Side-chain swaps in a nanobody against a Bacillota FMN-binding protein

The target was a pyridoxamine 5-phosphate oxidase-related FMN-binding protein from Bacillota: MELKEYFASVKGTGILSTADDKGVVNAAVYASPHCLEDGLVAFIMRPRKTHENIILNPSACFLFIEAGKMEGKRIYLTKVKEEKNSELLFSLRRHCKQDESERKEDLYLVFFKVDKVRNLVGDQEV

The starting binder was a 121-residue nanobody: QWQLVESGGGLVQAGGSLRLSCTASGFTFLVGPMGWYRQTAGNEREWVAWIYPRGQTVYADSVKGRFTISRDNAKNTVYLQMNSLKPEDTAVYYCAANFVDRETSEQYEYWGQGTPVTVSS

A model of the two together, with the target as the first chain:
Amino acid sequence: MELKEYFASVKGTGILSTADDKGVVNAAVYASPHCLEDGLVAFIMRPRKTHENIILNPSACFLFIEAGKMEGKRIYLTKVKEEKNSELLFSLRRHCKQDESERKEDLYLVFFKVDKVRNLVGDQEV
Amino acid sequence: QWQLVESGGGLVQAGGSLRLSCTASGFTFLVGPMGWYRQTAGNEREWVAWIYPRGQTVYADSVKGRFTISRDNAKNTVYLQMNSLKPEDTAVYYCAANFVDRETSEQYEYWGQGTPVTVSS
Repeated sequence: MELKEYFASVKGTGILSTADDKGVVNAAVYASPHCLEDGLVAFIMRPRKTHENIILNPSACFLFIEAGKMEGKRIYLTKVKEEKNSELLFSLRRHCKQDESERKEDLYLVFFKVDKVRNLVGDQEV
Repeated sequence: QWQLVESGGGLVQAGGSLRLSCTASGFTFLVGPMGWYRQTAGNEREWVAWIYPRGQTVYADSVKGRFTISRDNAKNTVYLQMNSLKPEDTAVYYCAANFVDRETSEQYEYWGQGTPVTVSS
């Protein structure tokens, strides 16, 4: 349960790193994941580079830096499934769903298994 | 025009095995991730297993250890070996495929028509 409580109480900046099936990397700013039952975490993605990569390569790393200090987490992830424009997706985005775009752009709720959690600095697992 | 065609479904006793196949027919296209979903009456489709172009596999917890997904890229075919089948595995099994056109960044999603599997107790 550590991640759910952690992201509920700790503010910071998140970066989600992905790569395509040839290893070409991408990194993008993402809000903290939605921690779901069964230990899954989920991110809402637009059909941009991050999503394109995760379609071809299920591996991702979420780097999280706590506000105001050099502490945080590196969270290693494997995609397990996704939902396109689902009711769950929109319920998780409720406060933001109207602000950015109603341009009929598809949105994806992408679910990940957490493989490993490490501290931001160093190589020790948490 | 290309499509996904499933085969190998049928009736089997609990504890038995089936092997599903899904062939992408048509002209050669980029190899993309492929996988399986299943659907019982009155429920949404449930993800089962997924295999990526580099060979990574991911399974739903309910089938892990019992089902094995594999692919033969030369035949554009994905297999789902289902062992130790239980009555709760009864469903229509759908093959799915995704790919990305690297030049246009277009994303494509394809589904088969489904193959029914019934596991009798």

The site centred on a target helix bearing His51, Glu52, Ile55 and Leu56, flanked by loops containing Asp21, Lys22 and Pro58 and a strand running from Thr78 to Lys84. Numbering is sequential along each chain and follows no antibody scheme. All structures and binding effects came from computation rather than measurement.

Swapping binder glutamine 107 and glutamate 109 to tryptophan hurt predicted binding. In CDR3, Gln107 had hydrogen-bonded to target His51 and rested against Glu52 and Ile55, while Glu109 only grazed target Lys84. The mutant could not be placed reliably, so a poor fit of the bulky rings remained an inference.

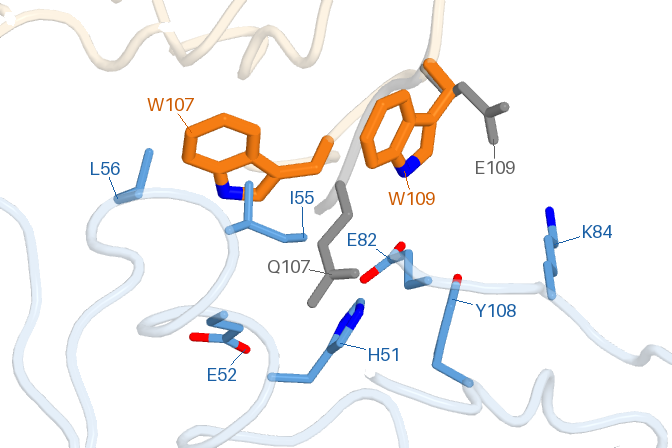
Tryptophans 107 and 109 overlaid on the earlier pose near target His51, Glu52 and Lys84, with old side chains gray, new ones orange and target residues blue. Here and below, any dashes link polar atoms that lie close in one sampled model; the discussion ignores those that don't recur across predictions.

With arginine 54 to tyrosine and serine 105 to histidine, modelled binding worsened. Arg54 in CDR2 had hydrogen-bonded to the backbone of target Asp21, and Ser105 in CDR3 to target Glu52. No dependable pose emerged, but rigid rings may have been unable to reproduce those bonds.

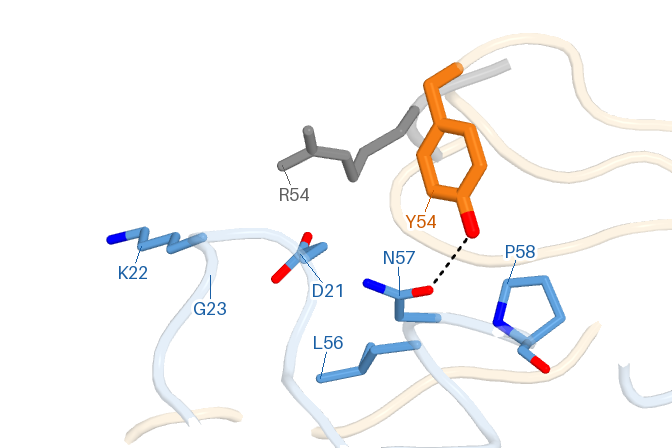
Arginine 54 to tyrosine, beside target Asp21 and Lys22.

Tyrosine 52 to proline with arginine 54 to leucine yielded a binder expected to grip less firmly than the running best. In CDR2, Tyr52 had lain across target Ile55, Leu56, Asn57 and Pro58. The new contacts were uncertain, although proline lacks that broad face and a leucine side chain cannot hydrogen-bond to target Asp21.

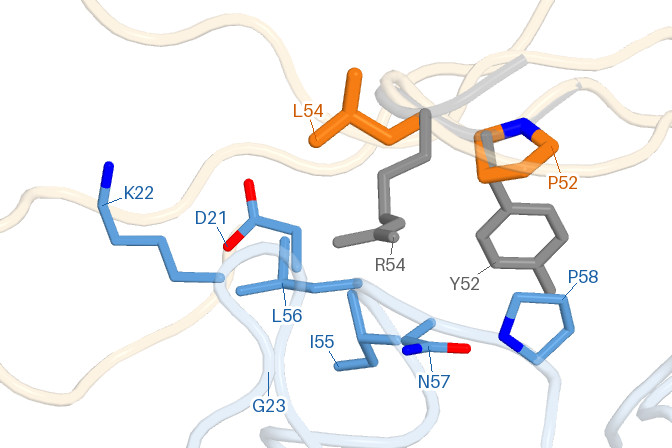
Proline 52 and leucine 54 overlaid on the earlier pose, near target Asp21 and Ile55 to Pro58.

The mutant combining tyrosine 52 to leucine and arginine 102 to lysine was predicted to associate less readily than the running best. Arg102 in CDR3 had formed salt bridges with target Asp20 and Asp21. Lysine kept the charge, so losing arginine's forked tip or tyrosine's ring may have mattered, though the pose was unresolved.

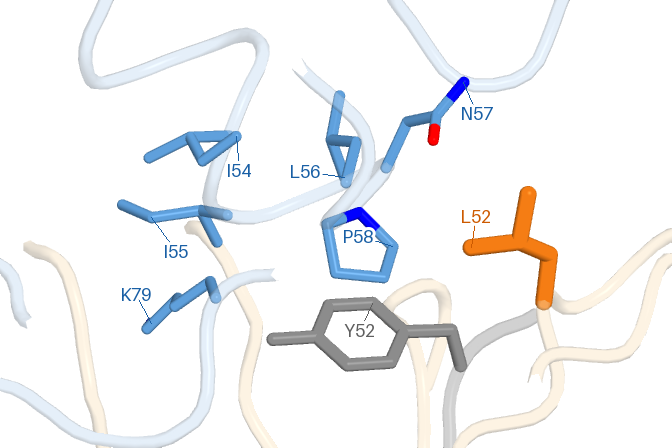
Tyrosine 52 to leucine, beside target Ile55 to Pro58.

With valine 31 to isoleucine and proline 33 to alanine, both in CDR1, the computed bond with the target was stronger than in the running best. Val31 had made no lasting contact, whereas Ile31 reached target Leu56. Pro33 had leaned on target Ile55, whereas Ala33 formed a backbone-to-backbone hydrogen bond with it, plausibly because alanine has the amide hydrogen that proline lacks. Binder Trp50 also gained a hydrogen bond to the backbone of target Val80, and binder Pro53 met target Leu56, although binder Lys64 approached the like-charged target Lys113. Neither swap could be credited alone, and both were carried forward in the new running best.

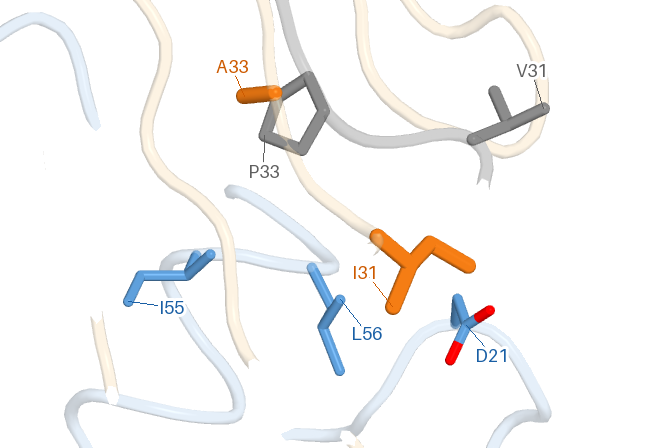
Valine 31 to isoleucine and proline 33 to alanine, beside target Ile55 and Leu56.

With glycine 32 to threonine and serine 105 to alanine, predicted binding weakened sharply. Gly32 had brushed target Ile55 and Leu56, where a branched side chain might crowd CDR1. Alanine also removed the hydroxyl available to target Glu52. No trustworthy pose was available to test either explanation.

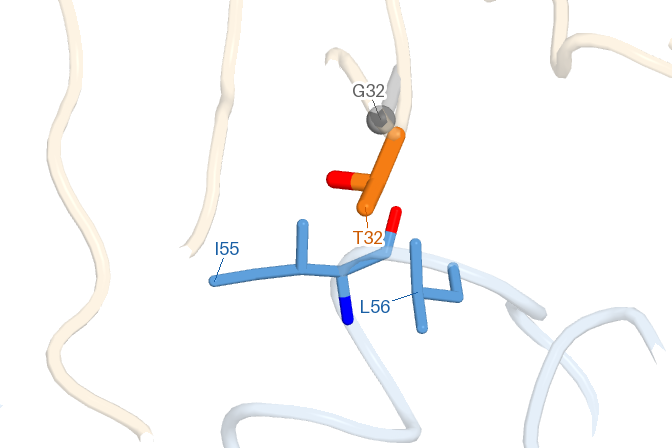
Glycine 32 to threonine, overlaid on the earlier pose near target Ile55 and Leu56.

Swapping isoleucine 31 to valine and valine 100 to lysine badly hurt modelled binding. Ile31 had touched target Leu56, and Val100 in CDR3 had touched target Glu52 and Leu56. The mutant's placement was unclear, but lost nonpolar contact with Leu56 may have outweighed any attraction between lysine and Glu52.

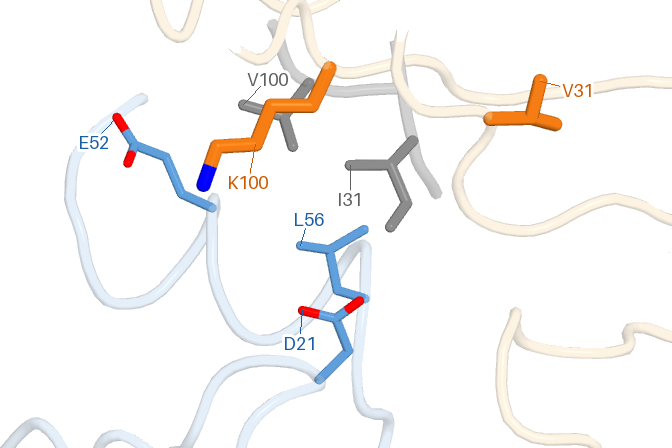
Isoleucine 31 to valine and valine 100 to lysine, near target Asp21, Glu52 and Leu56.

Computed binding with alanine 33 to proline and phenylalanine 99 to leucine worsened greatly. Phe99 in CDR3 had only skimmed target Ile55, whereas Ala33 had bonded to its backbone. Proline probably removed that bond, though the second swap and an uncertain pose left the cause open.

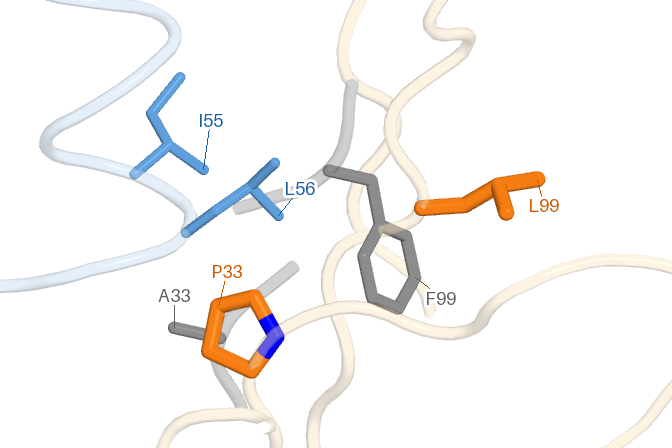
Alanine 33 to proline and phenylalanine 99 to leucine, beside target Ile55 and Leu56.

Tyrosine 52 to asparagine with arginine 102 to tyrosine gave a binder predicted to grip far less firmly than the running best. Arg102 had no stable contact in that running best. Suspicion therefore fell on the small, polar asparagine, which seemed ill suited to cover target Ile55 to Pro58, but no reliable pose confirmed this.

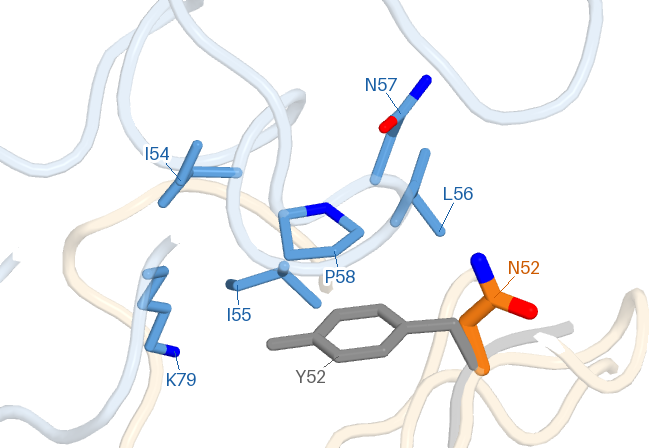
Tyrosine 52 to asparagine, overlaid on the earlier pose near target Ile55 to Pro58.

The mutant carrying isoleucine 31 to asparagine and tyrosine 52 to leucine was expected to associate much less readily than the running best. Both original residues had pressed against target Leu56. Their replacements could not be located with confidence, but may have left its nonpolar side chain poorly covered.

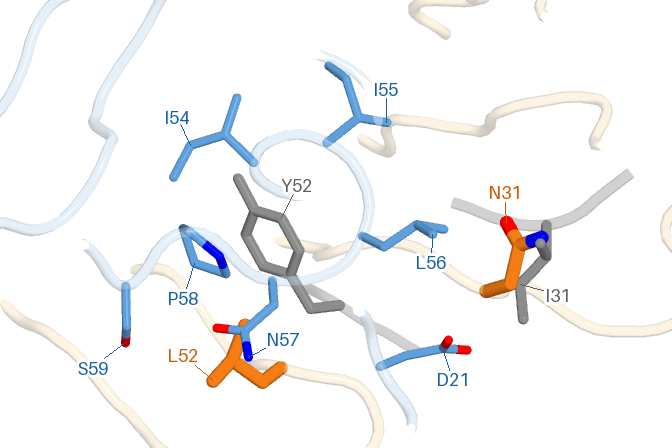
Isoleucine 31 to asparagine and tyrosine 52 to leucine, near target Asp21 and Ile54 to Ser59.

With tyrosine 52 to tryptophan and arginine 102 to glutamine, the modelled bond with the target was weaker than in the running best. Trp52 hydrogen-bonded to the backbones of target Ile54 and Ile55 and touched Leu56, Asn57, Pro58 and Lys79. Binder position 102 stayed disengaged. However, binder Leu30 replaced Ile31 against target Leu56, and binder Trp47 and Trp50 lost their hydrogen bonds to target Val80. The larger ring may have gained local contacts by shifting the rest of the interface.

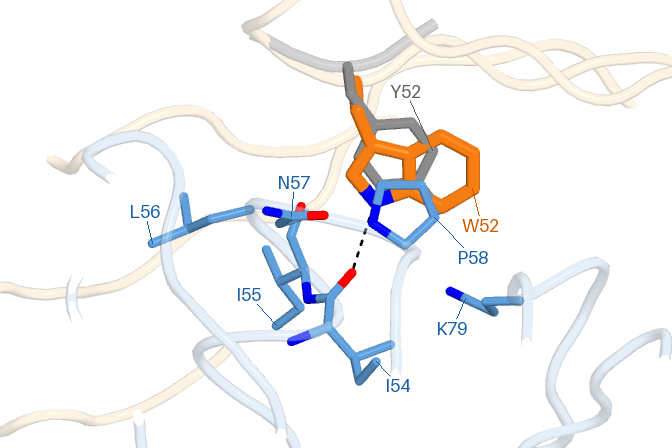
Tyrosine 52 to tryptophan, beside target Ile54 to Pro58 and Lys79.

With isoleucine 31 to leucine and tyrosine 52 to asparagine, predicted binding fell steeply. Leucine kept the nonpolar character of the residue facing target Leu56 but altered its branching, and asparagine again removed the aromatic face. Without a credible pose, neither could be singled out.

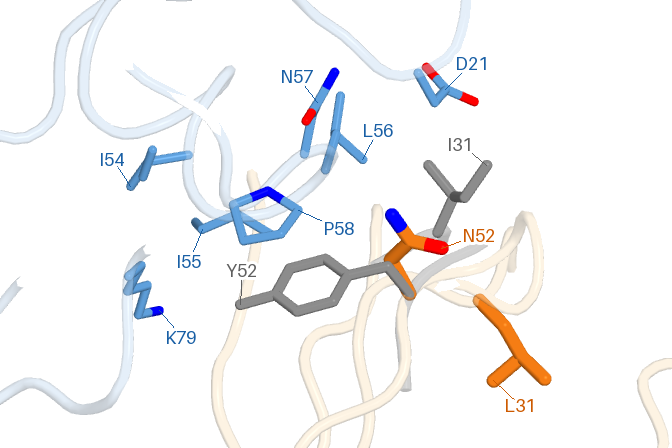
Leucine 31 and asparagine 52 overlaid on the earlier pose, near target Ile55 to Pro58.

Swapping phenylalanine 29 to asparagine and glutamate 103 to aspartate greatly helped computed binding. Neither position, in CDR1 and CDR3 respectively, touched the target consistently before or after. Binder Lys64 no longer sat near target Lys113, perhaps easing repulsion, but the contacts did not explain so large a gain. Both swaps joined the running best.

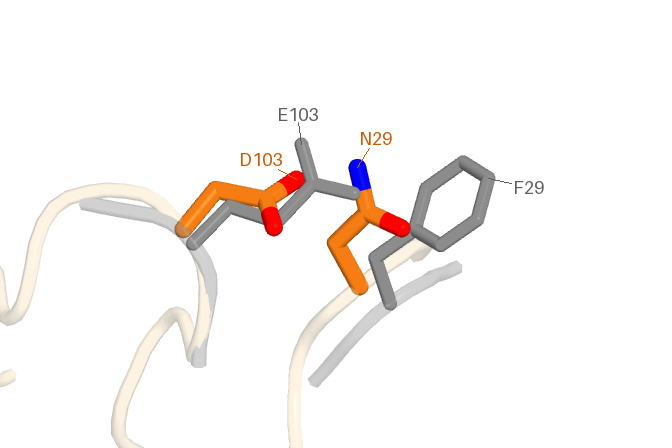
Phenylalanine 29 to asparagine and glutamate 103 to aspartate, with no target residue near enough to draw.

Modelled binding with isoleucine 31 to valine and arginine 102 to phenylalanine worsened greatly. In the new running best, Ile31 contacted target Leu56, and Arg102 formed a salt bridge with target Asp21 despite the nearby positive Lys22. Phenylalanine could not supply that charge, a plausible cost, although the mutant's pose was undetermined.

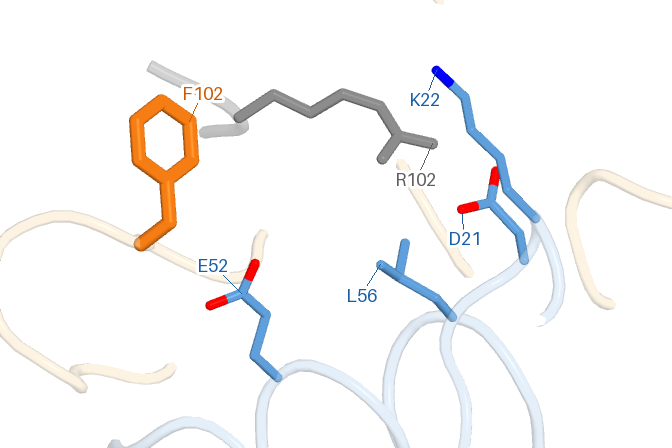
Arginine 102 to phenylalanine, overlaid on the earlier pose near target Asp21 and Lys22.

Phenylalanine 99 to leucine with serine 105 to aspartate yielded a binder expected to grip less firmly than the running best. Leu99 grazed target Ile55 as phenylalanine had. Asp105 replaced the hydrogen bond to target Glu52 with a neighbouring negative charge, making repulsion the likelier cause.

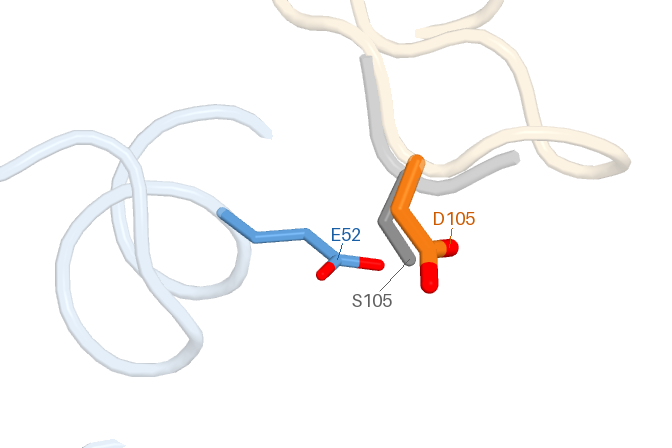
Serine 105 to aspartate, beside target Glu52.

The mutant with isoleucine 31 to valine and glutamine 107 to tyrosine was predicted to associate far less readily than the running best. Val31 still reached target Leu56. Gln107 had hydrogen-bonded to target His51 and the Arg48 backbone while touching Pro47, Glu52 and Ile55. Tyr107 instead lay against target His51, Ile55 and Tyr108 and bonded to Glu82. Meanwhile, binder Asn98 lost its contacts with target Ile55 and Glu82, and binder Ala33 lost its backbone bond, suggesting that the ring had displaced its neighbours.

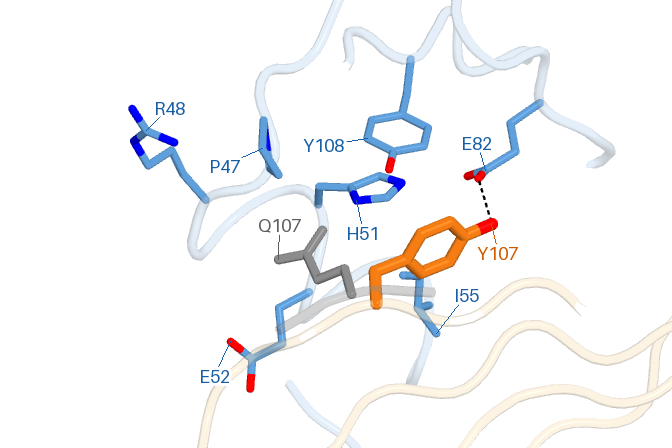
Glutamine 107 to tyrosine, near target Arg48, His51, Ile55, Glu82 and Tyr108.

The best design overall carried Asn29, Ile31, Ala33 and Asp103, and was predicted to bind far better than the start, through an interface modelled with moderate confidence: QWQLVESGGGLVQAGGSLRLSCTASGFTNLIGAMGWYRQTAGNEREWVAWIYPRGQTVYADSVKGRFTISRDNAKNTVYLQMNSLKPEDTAVYYCAANFVDRDTSEQYEYWGQGTPVTVSS

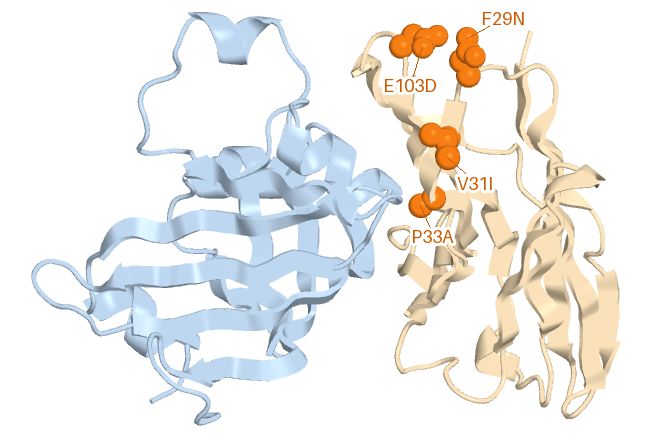
The whole final complex, with the target pale blue, the binder pale orange and side chains that differ from the start as orange spheres.

The predictions favored covering target Ile55, Leu56 and Pro58 with nonpolar binder residues at 31 and 100 and a tyrosine at 52, alongside glycine at 32 and an alanine at 33 free to bond through its backbone. Around this core they favored polar partners: binder Arg54 and Arg102 for target Asp21, a neutral Ser105 for target Glu52, a slender Gln107 for target Arg48 and His51, and Asn98 for target Glu82. Binder Trp47 and Trp50 held the backbone of target Val80, and the pairing of Asn29 with Asp103 was favored without steady contact. The predictions disfavored replacing Tyr52, restoring proline at 33, placing lysine at 100 or an acid at 105, and putting large rings at 107. Because every mutant carried two swaps, these single-position preferences remained inferences.